# Side-chain swaps in a nanobody against a MIP18 family-like protein

The starting design was a 115-residue nanobody that could not be placed on its target with any certainty. That target was a MIP18 family-like domain-containing protein from Balneolaceae, possibly a single domain of it. All structures and binding effects here were computed, not measured.

Target sequence: MDSTPIDRRTIVRQLRDVIDPELGVNIVDLGLVYNILIGDDKVVLEYTVTTPGCPMRRYLQQEIEKALESIEEIDNYEAKIVWEPEWNVDMIKDDVEFFAHPPPQQRV

Starting nanobody: QLQLVESGGGLVQAGGSMRLSCAASRNTSTMIVGWHRQAPGKQRELVAKIMLESTSYADSVKGRFTISRDNTKNTVYLQMNSLKVEDTAVYYCAANDLPIPRYYWGQGTQVTVSS

Computed backbone of the complex, before any changes:
Amino acid sequence: MDSTPIDRRTIVRQLRDVIDPELGVNIVDLGLVYNILIGDDKVVLEYTVTTPGCPMRRYLQQEIEKALESIEEIDNYEAKIVWEPEWNVDMIKDDVEFFAHPPPQQRV
Amino acid sequence: QLQLVESGGGLVQAGGSMRLSCAASRNTSTMIVGWHRQAPGKQRELVAKIMLESTSYADSVKGRFTISRDNTKNTVYLQMNSLKVEDTAVYYCAANDLPIPRYYWGQGTQVTVSS
């Protein structure tokens, strides 16, 4: 069995366990993960925060690092906060919920 | 539980301005709050949304409408400028509470733009 390269899907799955403490939503669904760069012997994660002055940045960094450390195939990583593009509400994955139907009492 | 109450609708001439208010019974700063509108016989459409300090607009209103928030009053506003007859609709305030999606809707306020 050849050595398996690091699977991006495994990284994304672990990152879904990282919860933004202000919003209570995982950082993948909030659109805070900008890039996962898988090199020969290093993984670089580029991520951002919803509010540039957020006091919870250190907590979020620590939780991201724990998620990456839990992946045995990753020997070396860097979790790097980035500021471009600036995060915006359109980056939230929005399958349906924001366009919810009117309350039932308004139906015909 | 969250209650949303819209106000500020009415009759306005085309080219005029109007501001809608959405008063919430508690803080909504961590929710997506948006304005939707529905004209008679048409599908409801999202007009604008805000979460924290980030805003987004439908193309049909971009540049004319501004959504804003006053967290000290638990109120979200929709400033509507350069109004057109096509903007005539019932306008609804809505909130989506993200951690467990729950949808809250106001009762709506009528905006009528006359030529």

Each mutant added one swap to the reference, meaning the best design so far, and was compared with it. CDR1, CDR2 and CDR3 are the nanobody's binding loops, which its framework supports.

## Proline 101 to arginine

Pro101 lay in CDR3, with no contacts that could be reliably assigned. The predicted effect on affinity was a large improvement, and this mutant became the reference. Arg101 formed a salt bridge with the target's Asp94. Pairing those charges may have helped, as may freeing the loop from proline's rigid backbone.

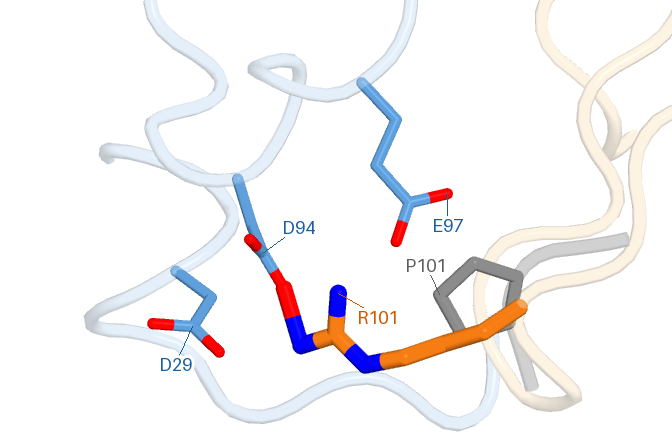
Proline 101 (gray) to arginine (orange), with target residues Asp29, Asp94 and Glu97 in blue. Dashes in these pictures mark polar contacts in a single prediction; only those that persist from model to model count as bonds in the text.

## Serine 56 to leucine

Ser56, in CDR2, made a hydrogen bond to the target's Asp90. With leucine there, binding was expected to be poorer, so serine stayed. Leu56 rested against Asp90, a greasy group beside a charge. Nanobody Tyr103 gained a contact with target Ala100, but nanobody His36 left target Phe99 and nanobody Lys49 lost its salt bridge to Asp90. Depriving that acid of polar partners probably hurt.

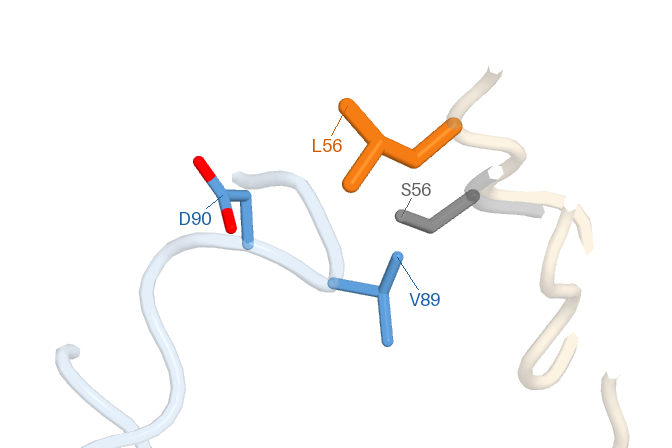
Serine 56 to leucine, with target Val89 and Asp90.

## Isoleucine 32 to valine

Ile32, in CDR1, lay against the target's Val89 and Ile92. I'd call this swap neutral for predicted binding, and it was not kept. The shorter valine still reached Val89 but not Ile92, suggesting that the latter contact mattered little.

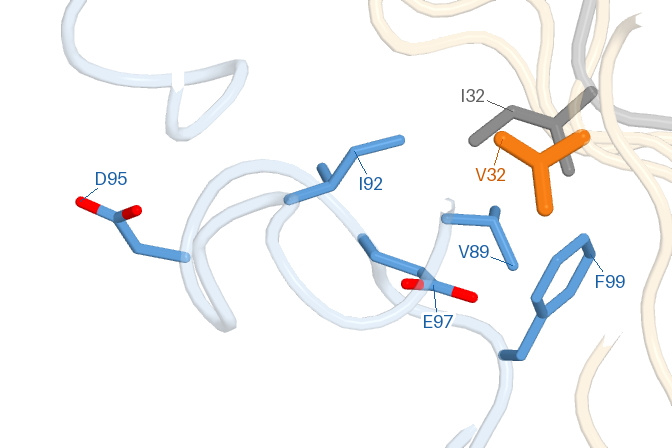
Isoleucine 32 to valine, with target Val89, Ile92, Asp95, Glu97 and Phe99.

## Leucine 52 to histidine

Leu52, in CDR2, touched the target's Leu23. Computed affinity declined with the swap, and the reference stood. His52 still met Leu23 and added a hydrogen bond to target Thr51. That bond perhaps failed to repay the cost of setting a polar ring against a hydrophobic residue.

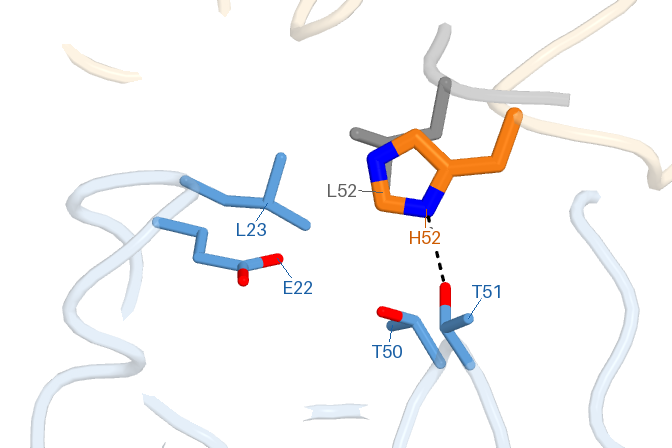
Leucine 52 to histidine, with target Glu22, Leu23, Thr50 and Thr51.

## Lysine 49 to phenylalanine

Lys49, in CDR2, leaned on the target's Val89 and formed salt bridges with its Asp90 and Asp95. With phenylalanine, binding was predicted to be far poorer, and the swap was dropped. The mutant had no dependable placement on the target, so its contacts could not be read. The lysine's charge probably anchored the nanobody on this acidic patch.

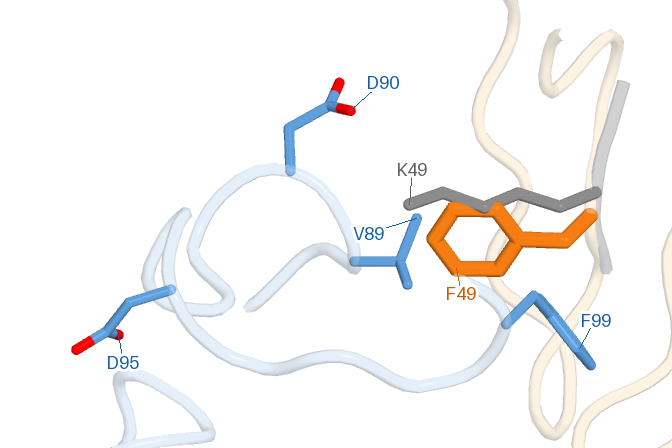
Lysine 49 to phenylalanine, with target Val89, Asp90, Asp95 and Phe99.

## Tyrosine 103 to threonine

Tyr103, in CDR3, rested on the target's Phe98. I'd call this swap a winner for modelled binding, and it was carried forward. Thr103 met target Phe99 instead, and nanobody Asn96 gained a contact with the same ring. A smaller side chain may have let the loop settle around Phe99.

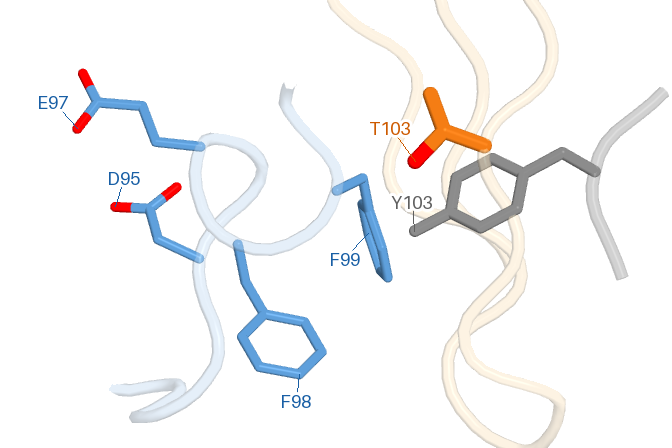
Tyrosine 103 to threonine, with target Asp95, Glu97, Phe98 and Phe99.

## Asparagine 96 to leucine

Asn96, in CDR3, now touched the target's Phe99. The mutant's predicted affinity showed no real departure from the reference, which kept asparagine. Leu96 lay against target Asp95 and Phe98, apparently trading one set of contacts for another of similar worth.

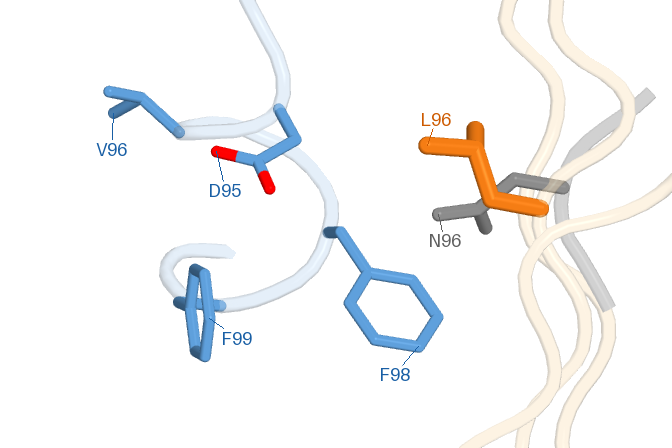
Asparagine 96 to leucine, with target Asp95, Val96, Phe98 and Phe99.

## Serine 56 to lysine

Ser56 of CDR2 still held its hydrogen bond to target Asp90. With lysine in its place, binding was expected to be weaker, and the swap was set aside. Lys56 touched target Val89 and Asp90 and even formed a salt bridge with the latter. Since leucine had also fallen short, the site seemed to prefer a short hydrogen-bonding group to a longer chain, charged or not.

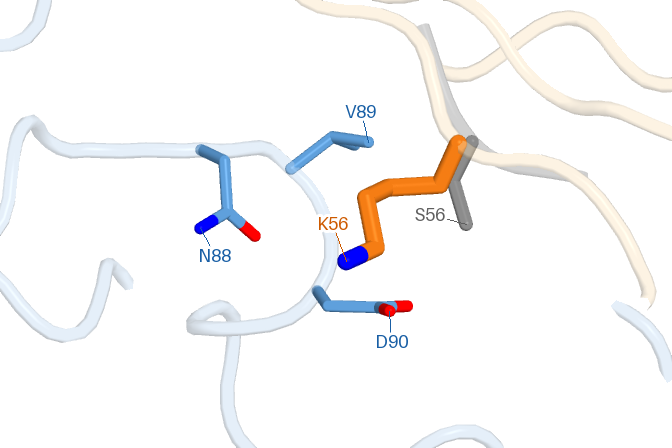
Serine 56 to lysine, with target Asn88, Val89 and Asp90.

## Arginine 101 to lysine

In the current reference, Arg101 of CDR3 formed salt bridges with target Asp29 and Asp94 and touched Phe98. I'd call the swap neutral for computed binding, so arginine remained. Lys101 made no lasting contact with the target, while nanobody Leu52 picked up target Thr50. The earlier gain at position 101 may therefore have owed more to removing proline, or to overall positive charge, than to particular salt bridges.

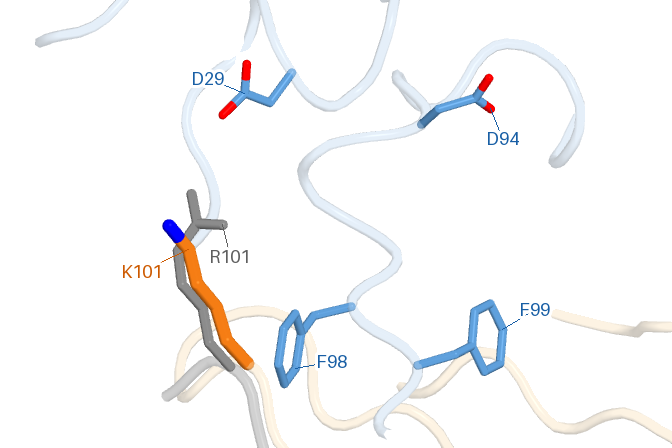
Arginine 101 to lysine, with target Asp29, Asp94, Phe98 and Phe99.

## Methionine 51 to leucine

Met51, in CDR2, sat against the target's Leu23 and Val89. Predicted affinity improved, and this mutant became the reference. Leu51 kept both partners, while nanobody Leu52 gained target Glu22 and nanobody Ile32 lost target Ile92. These contacts did not clearly explain the gain, though the less flexible leucine may have fitted the hydrophobic patch better.

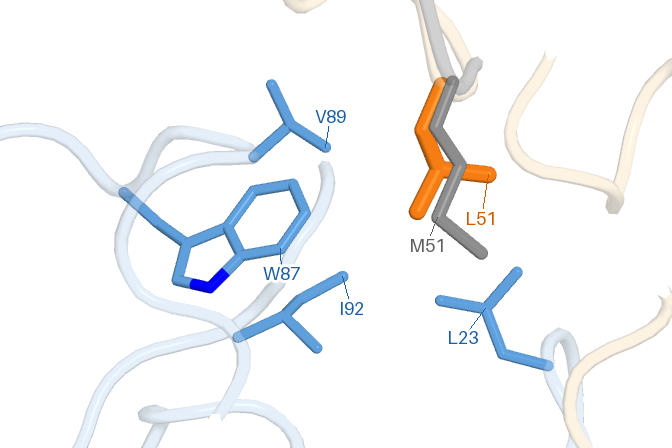
Methionine 51 to leucine, with target Leu23, Trp87, Val89 and Ile92.

## Serine 54 to aspartate

Ser54, in CDR2, touched target Asn88 and Val89 and made a hydrogen bond to the Val89 backbone. With aspartate, binding was predicted to be much poorer, so serine was retained. Asp54 made the same contacts, which left the drop unexplained. One possibility was the cost of bringing a negative charge to an already acidic surface.

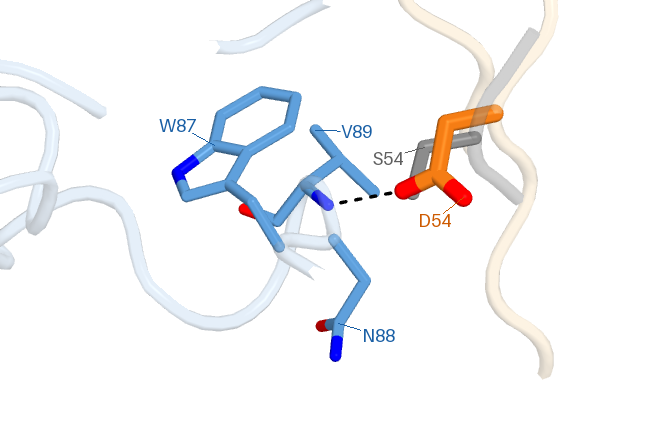
Serine 54 to aspartate, with target Trp87, Asn88 and Val89.

## Threonine 30 to tryptophan

Thr30, in CDR1, rested against the target's Leu23. I'd call this swap a loser for predicted binding, and it went no further. Trp30 touched Leu23 and found no new partner. The contacts offered no clear cause, though the large ring may have been awkward to accommodate.

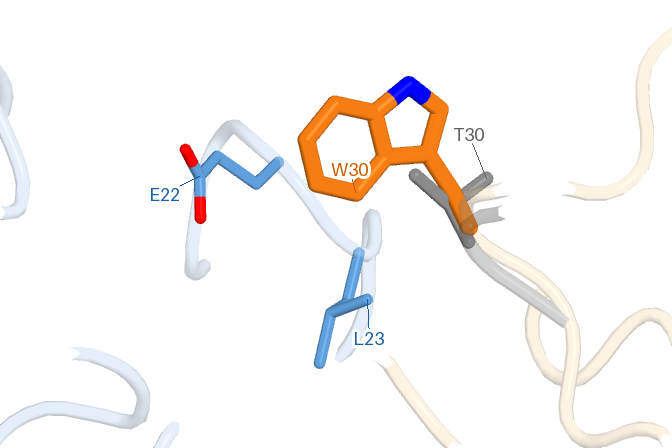
Threonine 30 to tryptophan, with target Glu22 and Leu23.

## Serine 54 to tyrosine

Ser54 of CDR2 lay beside target Asn88 and Val89, hydrogen-bonded to the latter's backbone. Modelled affinity declined with tyrosine, and the reference was unchanged. Tyr54 lay against target Trp87 and Val89 and bonded to the Thr50 backbone instead. Nanobody Thr103 gained target Phe98, while framework Arg44 lost target Pro102. The bulky ring may have nudged the whole interface, besides giving up the original hydrogen bond.

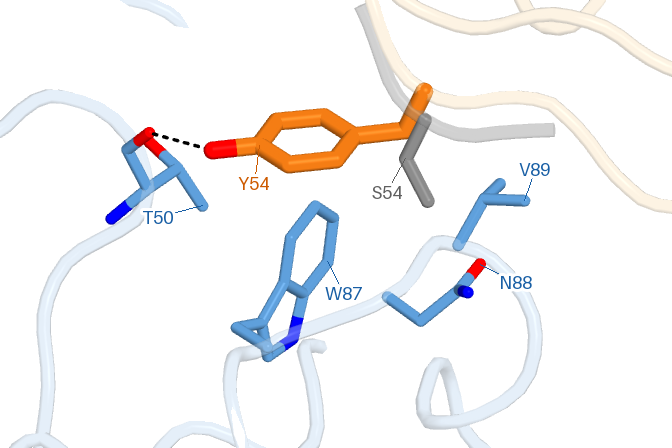
Serine 54 to tyrosine, with target Thr50, Trp87, Asn88 and Val89.

## Alanine 94 to tryptophan

Ala94, at the base of CDR3, touched the target's Phe99. With tryptophan, binding was expected to be comparable, and alanine stayed. Trp94 had no consistent target partner, and nanobody Ile32 and His36 both lost touch with Phe99. Why these losses cost so little was unclear.

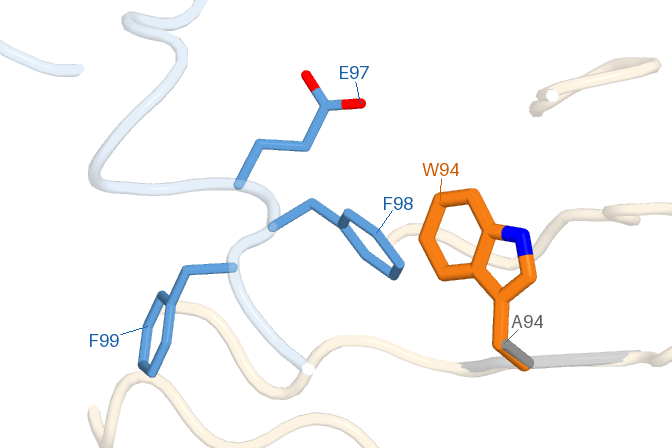
Alanine 94 to tryptophan, with target Glu97, Phe98 and Phe99.

## Serine 54 to threonine

This swap again replaced the CDR2 serine that touched target Asn88 and Val89 and bonded to the Val89 backbone. I'd call it neutral for predicted binding, and it was not adopted. Thr54 preserved those interactions and also reached target Trp87. Together with the aspartate and tyrosine mutants, this suggested a preference for a small, uncharged side chain bearing a hydroxyl.

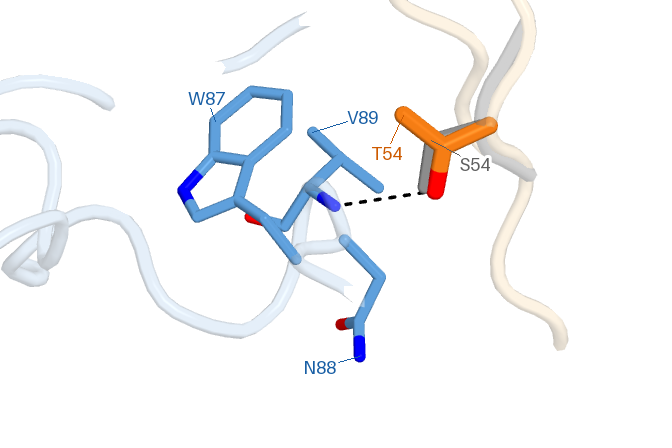
Serine 54 to threonine, with target Trp87, Asn88 and Val89.

## Threonine 103 to valine

Thr103, in CDR3, touched target Phe99 and made a hydrogen bond to the Ala100 backbone. Computed affinity stayed about level with the reference, which kept threonine. Val103 met target Phe98 and His101 instead. Nanobody His36 and Ala94 switched from Phe99 to Phe98, and nanobody Ile32 also left Phe99. Threonine's advantage over tyrosine thus probably came more from its compact shape than from its hydrogen bond.

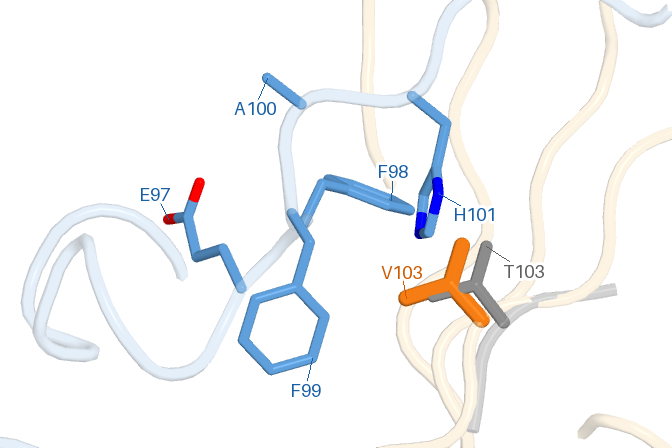
Threonine 103 to valine, with target Glu97, Phe98, Phe99, Ala100 and His101.

## The resulting design

The best design combined proline 101 to arginine, tyrosine 103 to threonine and methionine 51 to leucine. It was predicted to bind far better than the start, and its interface was modelled with confidence.

Final nanobody: QLQLVESGGGLVQAGGSMRLSCAASRNTSTMIVGWHRQAPGKQRELVAKILLESTSYADSVKGRFTISRDNTKNTVYLQMNSLKVEDTAVYYCAANDLPIRRTYWGQGTQVTVSS

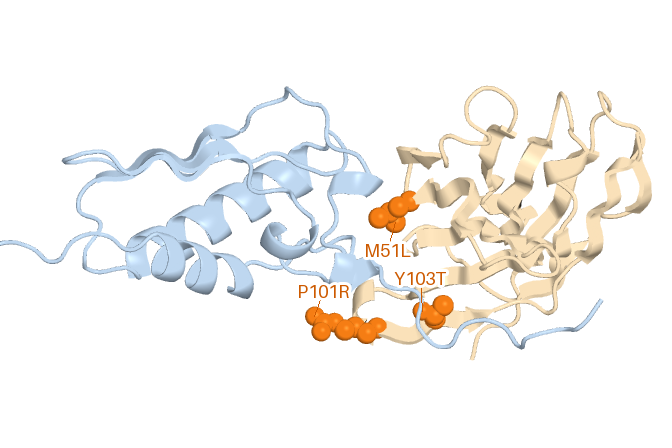
The whole final complex, with the target pale blue, the nanobody pale orange and the side chains that differ from the start as orange spheres.

## What this target wants from a binder

The predictions favored hydrophobic side chains of moderate size over the target's Leu23 and Val89: leucines at nanobody positions 51 and 52, and isoleucine or valine at 32. Beside this patch, they favored Lys49 and Ser56 as polar partners for target Asp90, and serine or threonine at 54 to bond with the Val89 backbone.

A second contact area ran from target Phe99 to Pro103. Nanobody Ile32, His36, Ala94, Asn96, Thr103 and Trp105 surrounded Phe99, although several of those contacts could be lost at little predicted cost. Framework Arg44, Tyr92 and Trp105 met the target's prolines, and Leu98 and Pro99 of CDR3 covered target Val25, but none of these five was varied. Within CDR3, the predictions favored compact threonine or valine at 103, and arginine or lysine over proline at 101.

The predictions argued most strongly against replacing the charge at nanobody position 49 with an aromatic ring and against putting an acid at 54. They also disfavored large rings at 30 and 54, longer chains at 56 and histidine at 52, even where the new side chain made a hydrogen bond or salt bridge of its own.